A Minibinder for Ribonuclease VapC

An arginine stands out on one helix of ribonuclease VapC, part of a positively charged stretch beside a hydrophobic patch. This site is the target of an 82-residue minibinder made of two helices and a connecting loop.

Target sequence: MKPILLDTDVLSHYLNNESTTVLYAEKYIQEFRQLSISIITHYEVLNGLYYRDARRRLIVFEKFTALHQILPLTLESVEISARIFADLRQTGRPIGHTDTLIAGVAMANGMQLATNNTAHFERIEGLELVNWTK

Starting binder: MLSEEEKREREYARLYRMALILLWNAYGKLDDAGSTSPLDVEVFELDPEKYSLEDLEILYRILREIIEEVDRVYAEEQARRQ

Modelled complex:
Amino acid sequence: MKPILLDTDVLSHYLNNESTTVLYAEKYIQEFRQLSISIITHYEVLNGLYYRDARRRLIVFEKFTALHQILPLTLESVEISARIFADLRQTGRPIGHTDTLIAGVAMANGMQLATNNTAHFERIEGLELVNWTK
Amino acid sequence: MLSEEEKREREYARLYRMALILLWNAYGKLDDAGSTSPLDVEVFELDPEKYSLEDLEILYRILREIIEEVDRVYAEEQARRQ
């Protein structure tokens, strides 16, 4: 099995105890010992928690991230993301900036991406997708 | 083949992850209801270095019972808002 990066929606389903997502995540952890998210996903969760002033959930999220891997943006990942965004924009099929940044992190680290938003990510050549809903 | 110690360590880690998921969902519901519930994390400190597997199993069951009551209260509050 290749290592897998979770997008923000899949992480949200995991934390919200969605049974299929939890099953796949727990099977993954049996092999890799931890989940992996990008720093972009970390930012998106924190943004939502701060907006709601969700102090108790923030403490839980800090304990969660201590168990798992948070992958940074790097020069390599950003260069990949910039290429993806430019190519899709030129062909009239743009996706959001955060999606291209997450994709760049996955590709720079040789990882598959777990996502429920296949319509956005399938446009990205060379990015391998996995579906944790089936 | 996993040793008995490795099996226990993995089960502890699994219960700890499940406990975090329970707390995440309970706090989400309490926050939505505007509650200042005594289910503060300071009361339920989940430190994997503090607890044996047996203690964590007991704490997990107690936590589930409390959270089931939180779920009942949350459903009643949502019904009243409609």
């Amino acid at each position: 099995m290749k290592p897998i990066l979770l997008d923000t929606d899949v992480l949200s389903h995991y934390l919200n105890n969605e049974s299929t997502t939890v099953l796949y995540a727990e099977k993954y952890i049996q092999e890799f010992r931890q989940l992996s998210i990008s720093i972009i996903t970390h930012y998106e969760v924190l943004n939502g928690l701060y907006y709601r002033d969700a102090r108790r959930r923030l403490i839980v999220f800090e304990k969660f991230t201590a168990l798992h891997q948070i992958l940074p943006l790097t020069l390599e990942s950003v260069e990949i993301s910039a290429r993806i965004f430019a190519d899709l924009r030129q062909t009239g099929r743009p996706i959001g900036h955060t999606d291209t940044l997450i994709a760049g992190v996955a590709m720079a680290n040789g990882m598959q991406l777990a996502t429920n938003n296949t319509a956005h990510f399938e446009r990205i050549e060379g990015l391998e997708l996995v579906n944790w809903t089936k | 083949m996993l040793s008995e110690e490795e099996k226990r360590e993995r089960e502890y880690a699994r219960l700890y992850r499940m406990a975090l998921i329970l707390l995440w969902n309970a706090y989400g519901k309490l926050d939505d209801a505007g509650s200042t519930s005594p289910l503060d994390v300071e009361v339920f400190e989940l430190d994997p270095e503090k607890y044996s597997l047996e203690d964590l199993e007991i704490l997990y069951r107690i936590l589930r019972e409390i959270i089931e009551e939180v779920d009942r209260v949350y459903a009643e509050e949502q019904a009243r808002r409609q």

All structures and binding outcomes here are computed, not measured. Each mutant is made from the best design so far, called the template, and compared with it. Substitutions are always in the binder, and the target's residues are marked as such.

Problem: What is the predicted effect on binding of valine in place of Leu23, alanine in place of Leu30 and methionine in place of Leu39?

Solution: Binding is essentially unchanged. Alanine only grazes target Arg56, where Leu30 rests against it, and the other two positions stay at the fringe of the interface. The Leu30 contact seems dispensable, and the template stays.

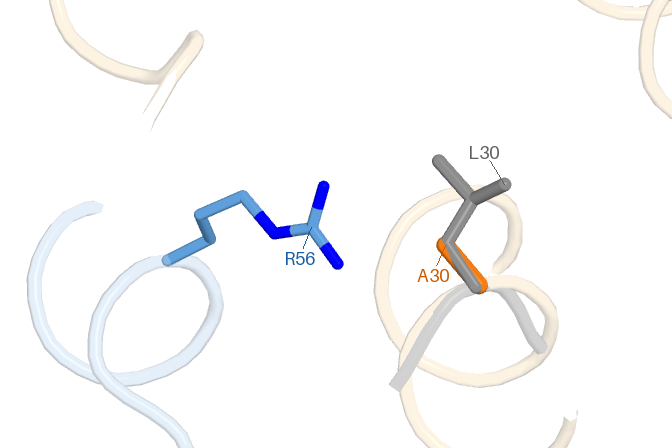
Alanine (new, orange) in place of Leu30 (old, gray), beside target Arg56 (blue). Here and below, any dashes link polar atoms that lie close in one sampled model; some don't hold up in repeat predictions, and the text doesn't count them.

Problem: Will methionine in place of Leu20 and asparagine in place of Asp31 let the binder engage the target more strongly?

Solution: No, about as strongly, by prediction. Methionine keeps leucine's contacts with target Lys63 and Phe64 and trades target Val60 for Leu67, so the patch still has a hydrophobic partner. Asparagine gives up a salt bridge to target Arg56 and lies against target Ala54. Neither is kept.

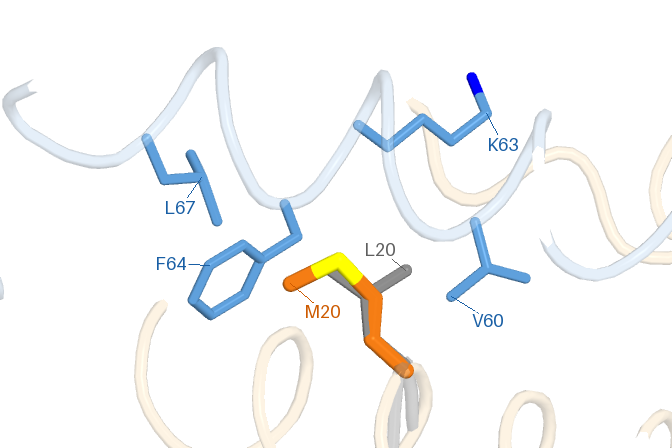
Methionine in place of Leu20, with target Val60, Lys63, Phe64 and Leu67.

Problem: Would aspartate in place of Arg17, isoleucine in place of Trp24 and aspartate in place of Ser35 change how the binder binds?

Solution: Yes, it is predicted to bind more weakly. Trp24 reaches target Leu15, Leu49, Arg57, Val60 and Phe61 and hydrogen-bonds to target Asn16. The smaller isoleucine loses Leu49, Phe61 and that bond. Asp17 swaps a salt bridge with target Glu26 for hydrogen bonds to target Tyr14 and His68, while position 35 keeps its backbone bond. The emptier pocket and lost bridge are both plausible causes.

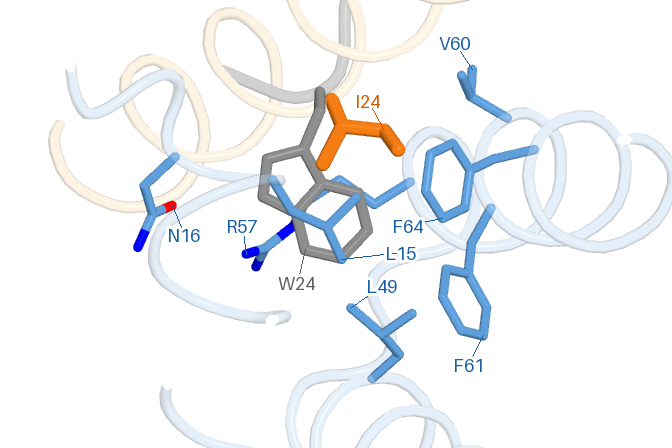
Isoleucine in place of Trp24, with target Leu15, Asn16, Leu49, Arg57, Val60 and Phe61.

Problem: Does a mutant with arginine in place of Ile21, serine in place of Tyr27 and lysine in place of Gly28 retain, exceed or fall short of the template's binding?

Solution: It retains the predicted binding. Like isoleucine, Arg21 lies against target Tyr14 and Asn17, but it also hydrogen-bonds to them and pairs with target Glu26. Lys28 leans on target Arg57, while Ser27 loses tyrosine's contact with target Val60. Gains and losses may cancel, and the template stays.

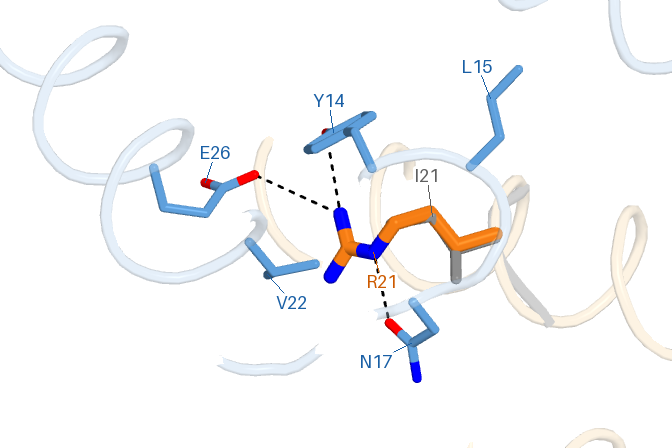
Arginine in place of Ile21, with target Tyr14, Asn17, Val22 and Glu26.

Problem: True or false: glutamine in place of Arg14, phenylalanine in place of Met18 and alanine in place of Asp31 would cost some binding.

Solution: False; predicted binding holds level, and nothing is carried forward. Gln14 gains a hydrogen bond to target Glu26, and Phe18 rests on that residue as methionine does. Ala31 drops the salt bridge to target Arg56, which again appears expendable.

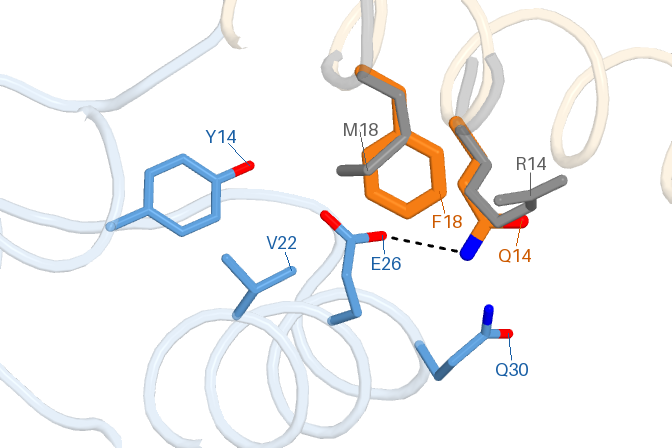
Phenylalanine in place of Met18 and glutamine in place of Arg14, near target Glu26.

Problem: Would ordering arginine in place of Ala13 and tyrosine in place of Met18 give me a better binder?

Solution: Yes, a better one is predicted, and it becomes the template. The substituted residues do not explain why: Arg13 sits near the like charge of target Arg33, and Tyr18 loses methionine's contact with target Glu26. Any benefit may be indirect, since Phe44 in the binder's loop now settles on target Ile59, Val60 and Lys63.

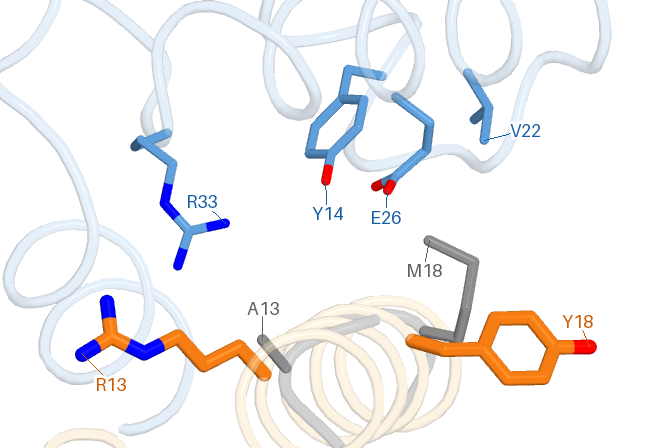
Tyrosine in place of Met18 and arginine in place of Ala13, with target Glu26 and Arg33.

Problem: Explain what histidine in place of Arg17, valine in place of Ile21 and alanine in place of Ser35 do to binding.

Solution: They greatly impair predicted binding. His17 contacts target Ile29, Leu67 and His68 but lacks arginine's salt bridge to target Glu26. Val21 keeps isoleucine's partners. Binder positions 35 and 37 both lose backbone hydrogen bonds to target Arg56, so the damage may come from either end of the site.

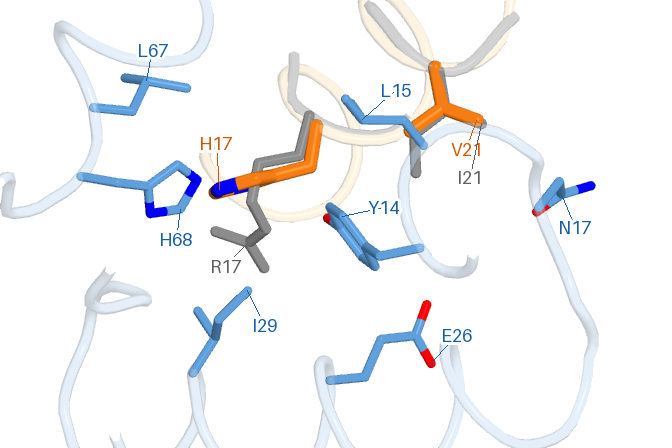
Histidine in place of Arg17 and valine in place of Ile21, with target Tyr14, Asn17, Glu26 and His68.

Problem: Will leucine in place of Tyr16, leucine in place of Tyr27 and glutamate in place of Gly28 strengthen the binder's hold?

Solution: No, the modelled hold is far weaker, and the binder sits differently. Tyr16 covers target Leu67, and Tyr27 covers target Arg56, Arg57 and Val60, but neither leucine finds a steady partner. Glu28 lies against both arginines. Since serine is tolerated at 27 in another mutant, losing that ring is probably not the whole story.

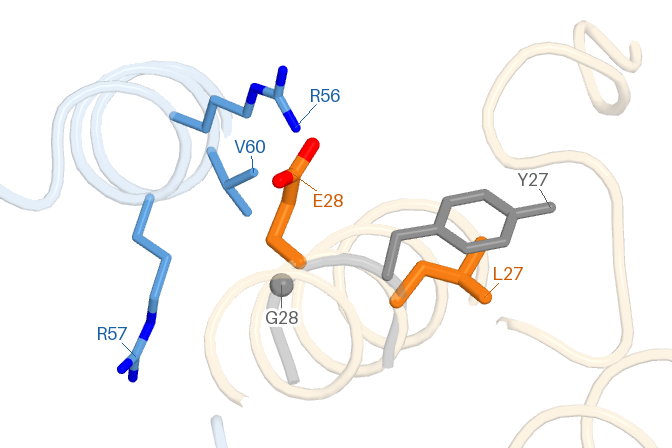
Leucine in place of Tyr27 and glutamate in place of Gly28, with target Arg56, Arg57 and Val60 and the old binder laid onto the new pose.

Problem: Would arginine in place of Ala75 and glutamate in place of Gln78 make any difference to binding?

Solution: Yes, computed binding is weaker. Neither of these second-helix positions contacts the target steadily, before or after. Binder Phe44 leaves target Ile59, Val60 and Lys63, which suggests an indirect cost.

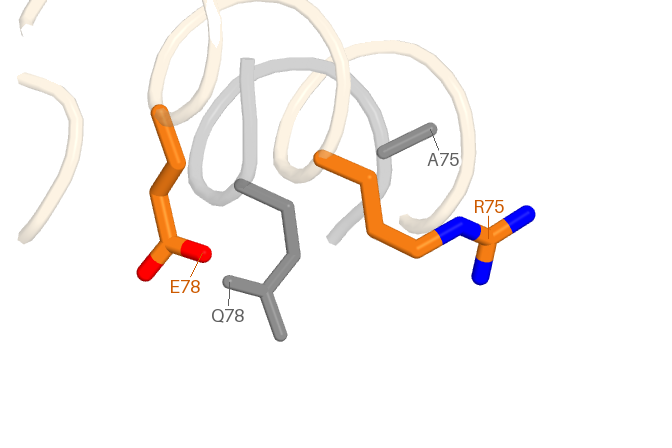
Arginine in place of Ala75 and glutamate in place of Gln78, with the old binder laid onto the new pose and no target residue nearby.

Problem: Determine how phenylalanine in place of Leu46 and isoleucine in place of Leu56 measure up to the template.

Solution: The mutant falls short in predicted binding. Phe46 gains a contact with target Leu67, and binder position 56 stays out of the interface. Binder Phe44 again loses its partners, perhaps outweighing the new contact.

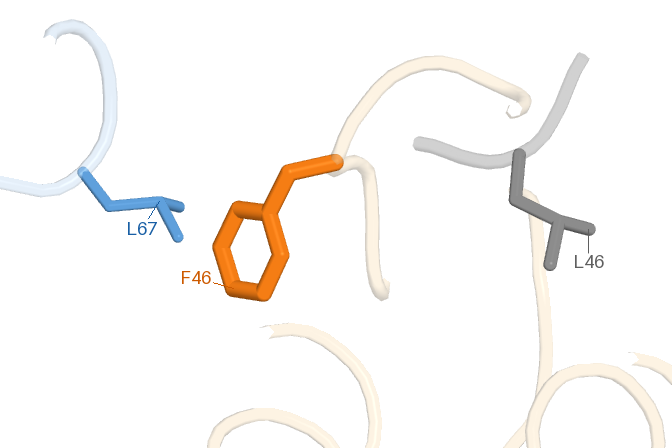
Phenylalanine in place of Leu46, near target Leu67, with the old binder laid onto the new pose.

Problem: True or false: threonine in place of Asn25, tryptophan in place of Thr36 and glutamine in place of Ser37 would cost some binding.

Solution: True, the prediction is a loss. Thr25 keeps the hydrogen bond to the backbone of target Leu15 but no longer rests on target Asn16. Trp36 and Gln37 find no steady partner, and target Arg56 loses its bonds to binder positions 31, 35 and 37. The larger side chains may disturb the loop's shape.

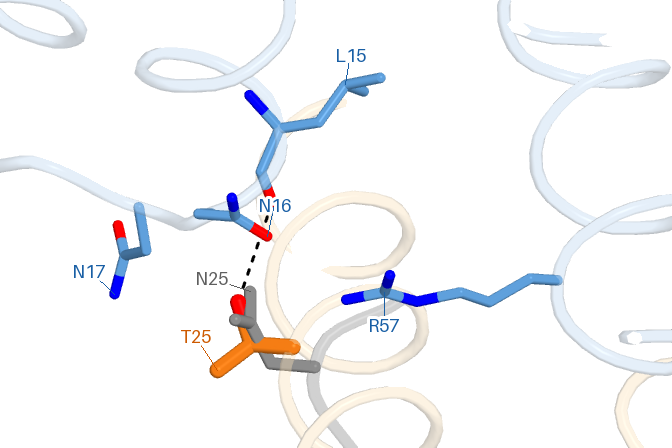
Threonine in place of Asn25, with target Leu15, Asn16, Asn17 and Arg57.

Problem: Would ordering glutamate in place of Arg17, phenylalanine in place of Leu20 and isoleucine in place of Leu30 get me a better binder?

Solution: No, a far worse one is expected. Glu17 hydrogen-bonds to target Tyr14 and His68 but cannot pair with the acidic target Glu26. Phe20 shifts from target Val60 toward Leu67, as the tolerated methionine does, and Ile30 stays on target Arg56. Every mutant lacking Arg17 fares worse, which points to its salt bridge, though none changes it alone.

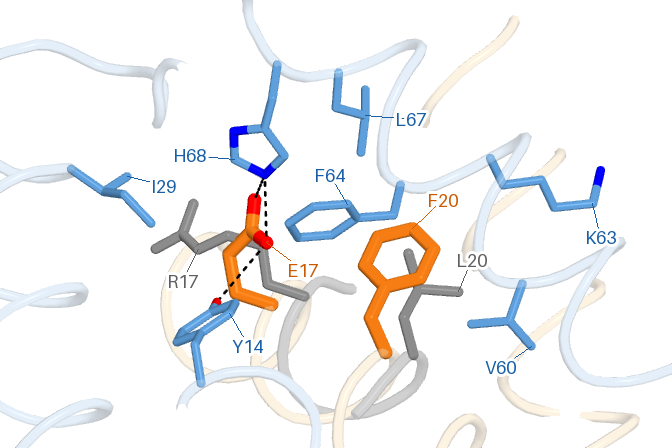
Glutamate in place of Arg17 and phenylalanine in place of Leu20, with target Tyr14, Phe64, Leu67 and His68.

Problem: What do alanine in place of Gly28, proline in place of Leu53 and glutamate in place of Asp71 do to binding?

Solution: They enhance predicted binding, and this mutant becomes the template. Alanine nestles against target Arg57, which glycine only grazes, and binder Asp31 gains a salt bridge to that arginine. Alanine also favors a helix more than glycine does. Pro53 and Glu71 make no steady target contact, but may share the credit.

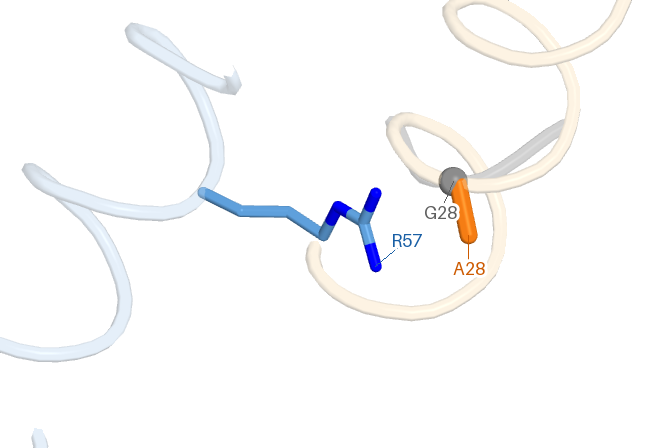
Alanine in place of Gly28, beside target Arg57.

Problem: Will lysine in place of Glu45, valine in place of Ile66 and isoleucine in place of Val70 let the binder grip more strongly?

Solution: No, less strongly, by prediction. None of these positions contacts the target steadily in either design, so the contacts leave the result unexplained.

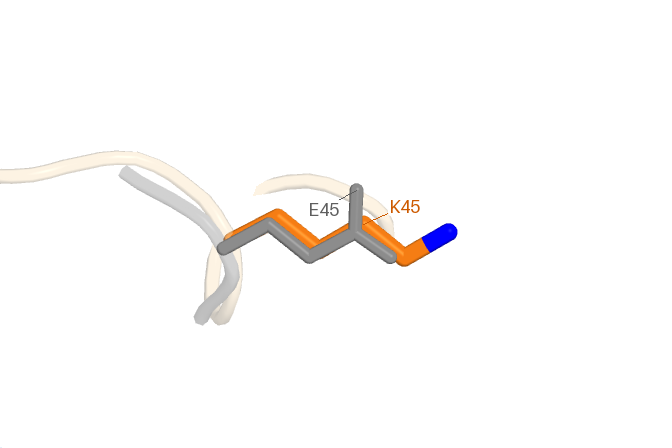
Lysine in place of Glu45, with no target residue nearby.

Problem: Would glutamate in place of Ala26, phenylalanine in place of Glu49 and glutamate in place of Gln78 alter binding?

Solution: Yes, modelled binding is stronger, and all three enter the template. The binder's Glu26 has no steady target partner, and Phe49 loses glutamate's contact with target Ala66. The second helix now engages, however: Glu78 pairs with target Arg55, and binder Ile66 and Glu69 meet target Lys63. This seems to outweigh the contacts lost by binder Phe44 and Asp31. Glu78 also appears in an earlier, weaker mutant, so its value may depend on context.

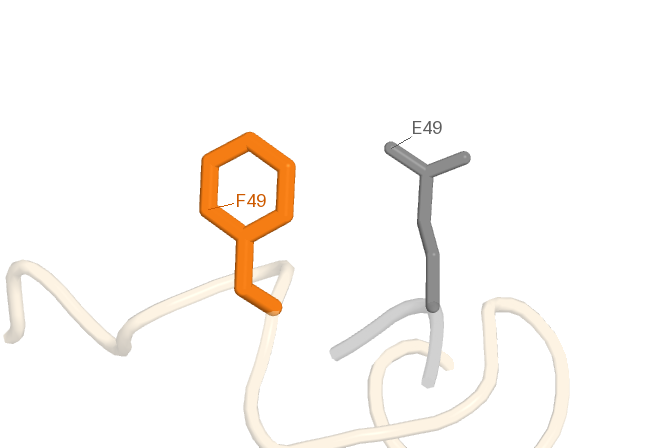
Phenylalanine in place of Glu49, with the old binder laid onto the new pose and no target residue nearby.

Problem: Do glutamate in place of Tyr18 and serine in place of Glu42 retain, exceed or fall short of the template's binding?

Solution: They fall far short in the prediction. Tyr18 only brushes target Asn17, and neither new residue has a steady partner. Binder Ile66 and Glu69 let go of target Lys63, hinting that the second helix shifts. Repulsion between Glu18 and target Glu26 is also possible.

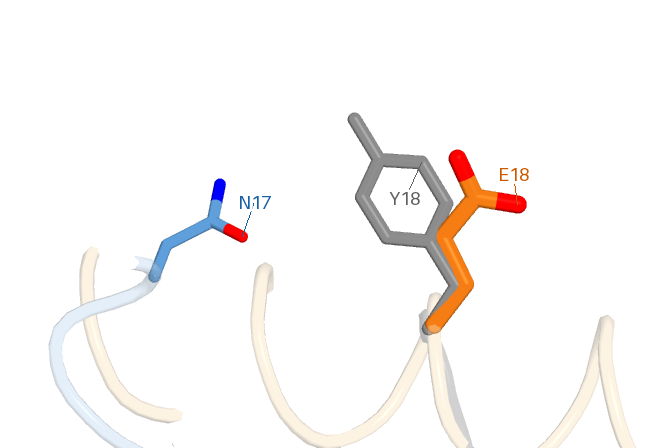
Glutamate in place of Tyr18, near target Asn17.

Problem: True or false: histidine in place of Tyr18, tyrosine in place of Leu30 and asparagine in place of Tyr74 would cost some binding.

Solution: False; computed binding is retained, and the template stays. Positions 18 and 30 remain marginal. Asn74 keeps tyrosine's contact with target Arg56 and hydrogen-bonds to target Arg55 instead of lying against it, perhaps offsetting binder Glu77's lost salt bridge there.

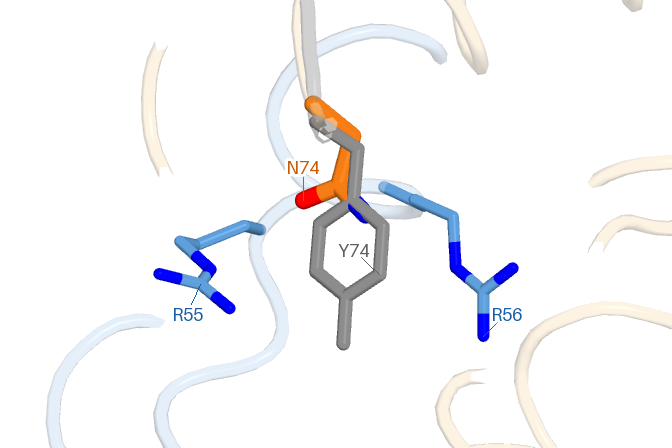
Asparagine in place of Tyr74, with target Arg55 and Arg56.

Problem: Would ordering tryptophan in place of Arg13, glutamine in place of Tyr27 and aspartate in place of Ser37 improve on the binder I have?

Solution: No, it is predicted to be far worse. Trp13 reaches target Leu67, but Gln27 loses target Val60 and Asp37 loses the backbone bond to target Arg56. Binder Ile66, Glu69 and Val70 also lose contacts, so the cost is probably spread widely.

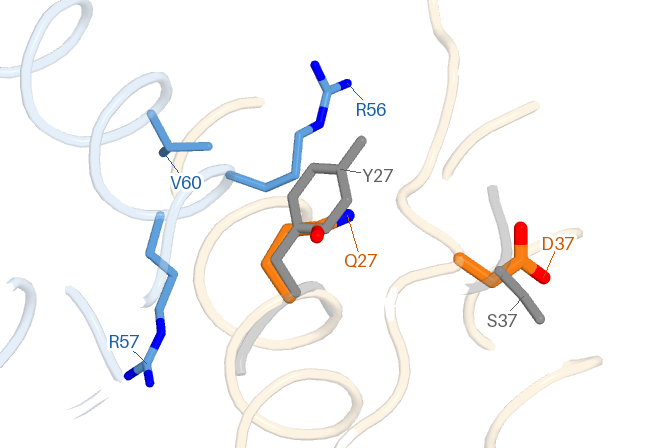
Glutamine in place of Tyr27 and aspartate in place of Ser37, with target Arg56, Arg57 and Val60.

The best design is therefore the current template, carrying Arg13, Tyr18, Glu26, Ala28, Phe49, Pro53, Glu71 and Glu78. Its modelled interface is confident, and it is predicted to bind far better than the starting binder.

Final binder: MLSEEEKREREYRRLYRYALILLWNEYAKLDDAGSTSPLDVEVFELDPFKYSPEDLEILYRILREIIEEVERVYAEEEARRQ

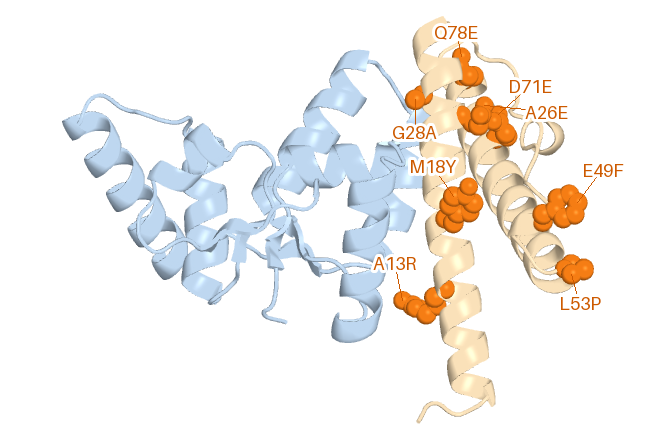
The final complex, with the target pale blue, the binder pale orange and side chains that differ from the start as orange spheres.

What does this target want? With every substitution tested in company, the answer is an inference. The predictions favor a large aromatic at binder position 24, filling the pocket around target Leu15, Leu49, Val60 and Phe61, with a hydrophobic residue at 20 and tyrosines at 16 and 27 alongside. They favor arginine at 17, facing target Glu26, alanine at 28 against target Arg57, and serines at 35 and 37, where the loop bonds to target Arg56. In the best design, the second helix answers target Arg55, Arg56 and Lys63 with glutamates at 69, 71, 77 and 78, while Val70 and Val73 cover target Ile59.

Binder positions 21, 30 and 31 look more forgiving. The predictions argue against acids at 17 or 18, a smaller side chain at 24 and bulky residues at 36 and 37. They also counsel care away from the interface, where substitutions can change which parts of the binder reach the target.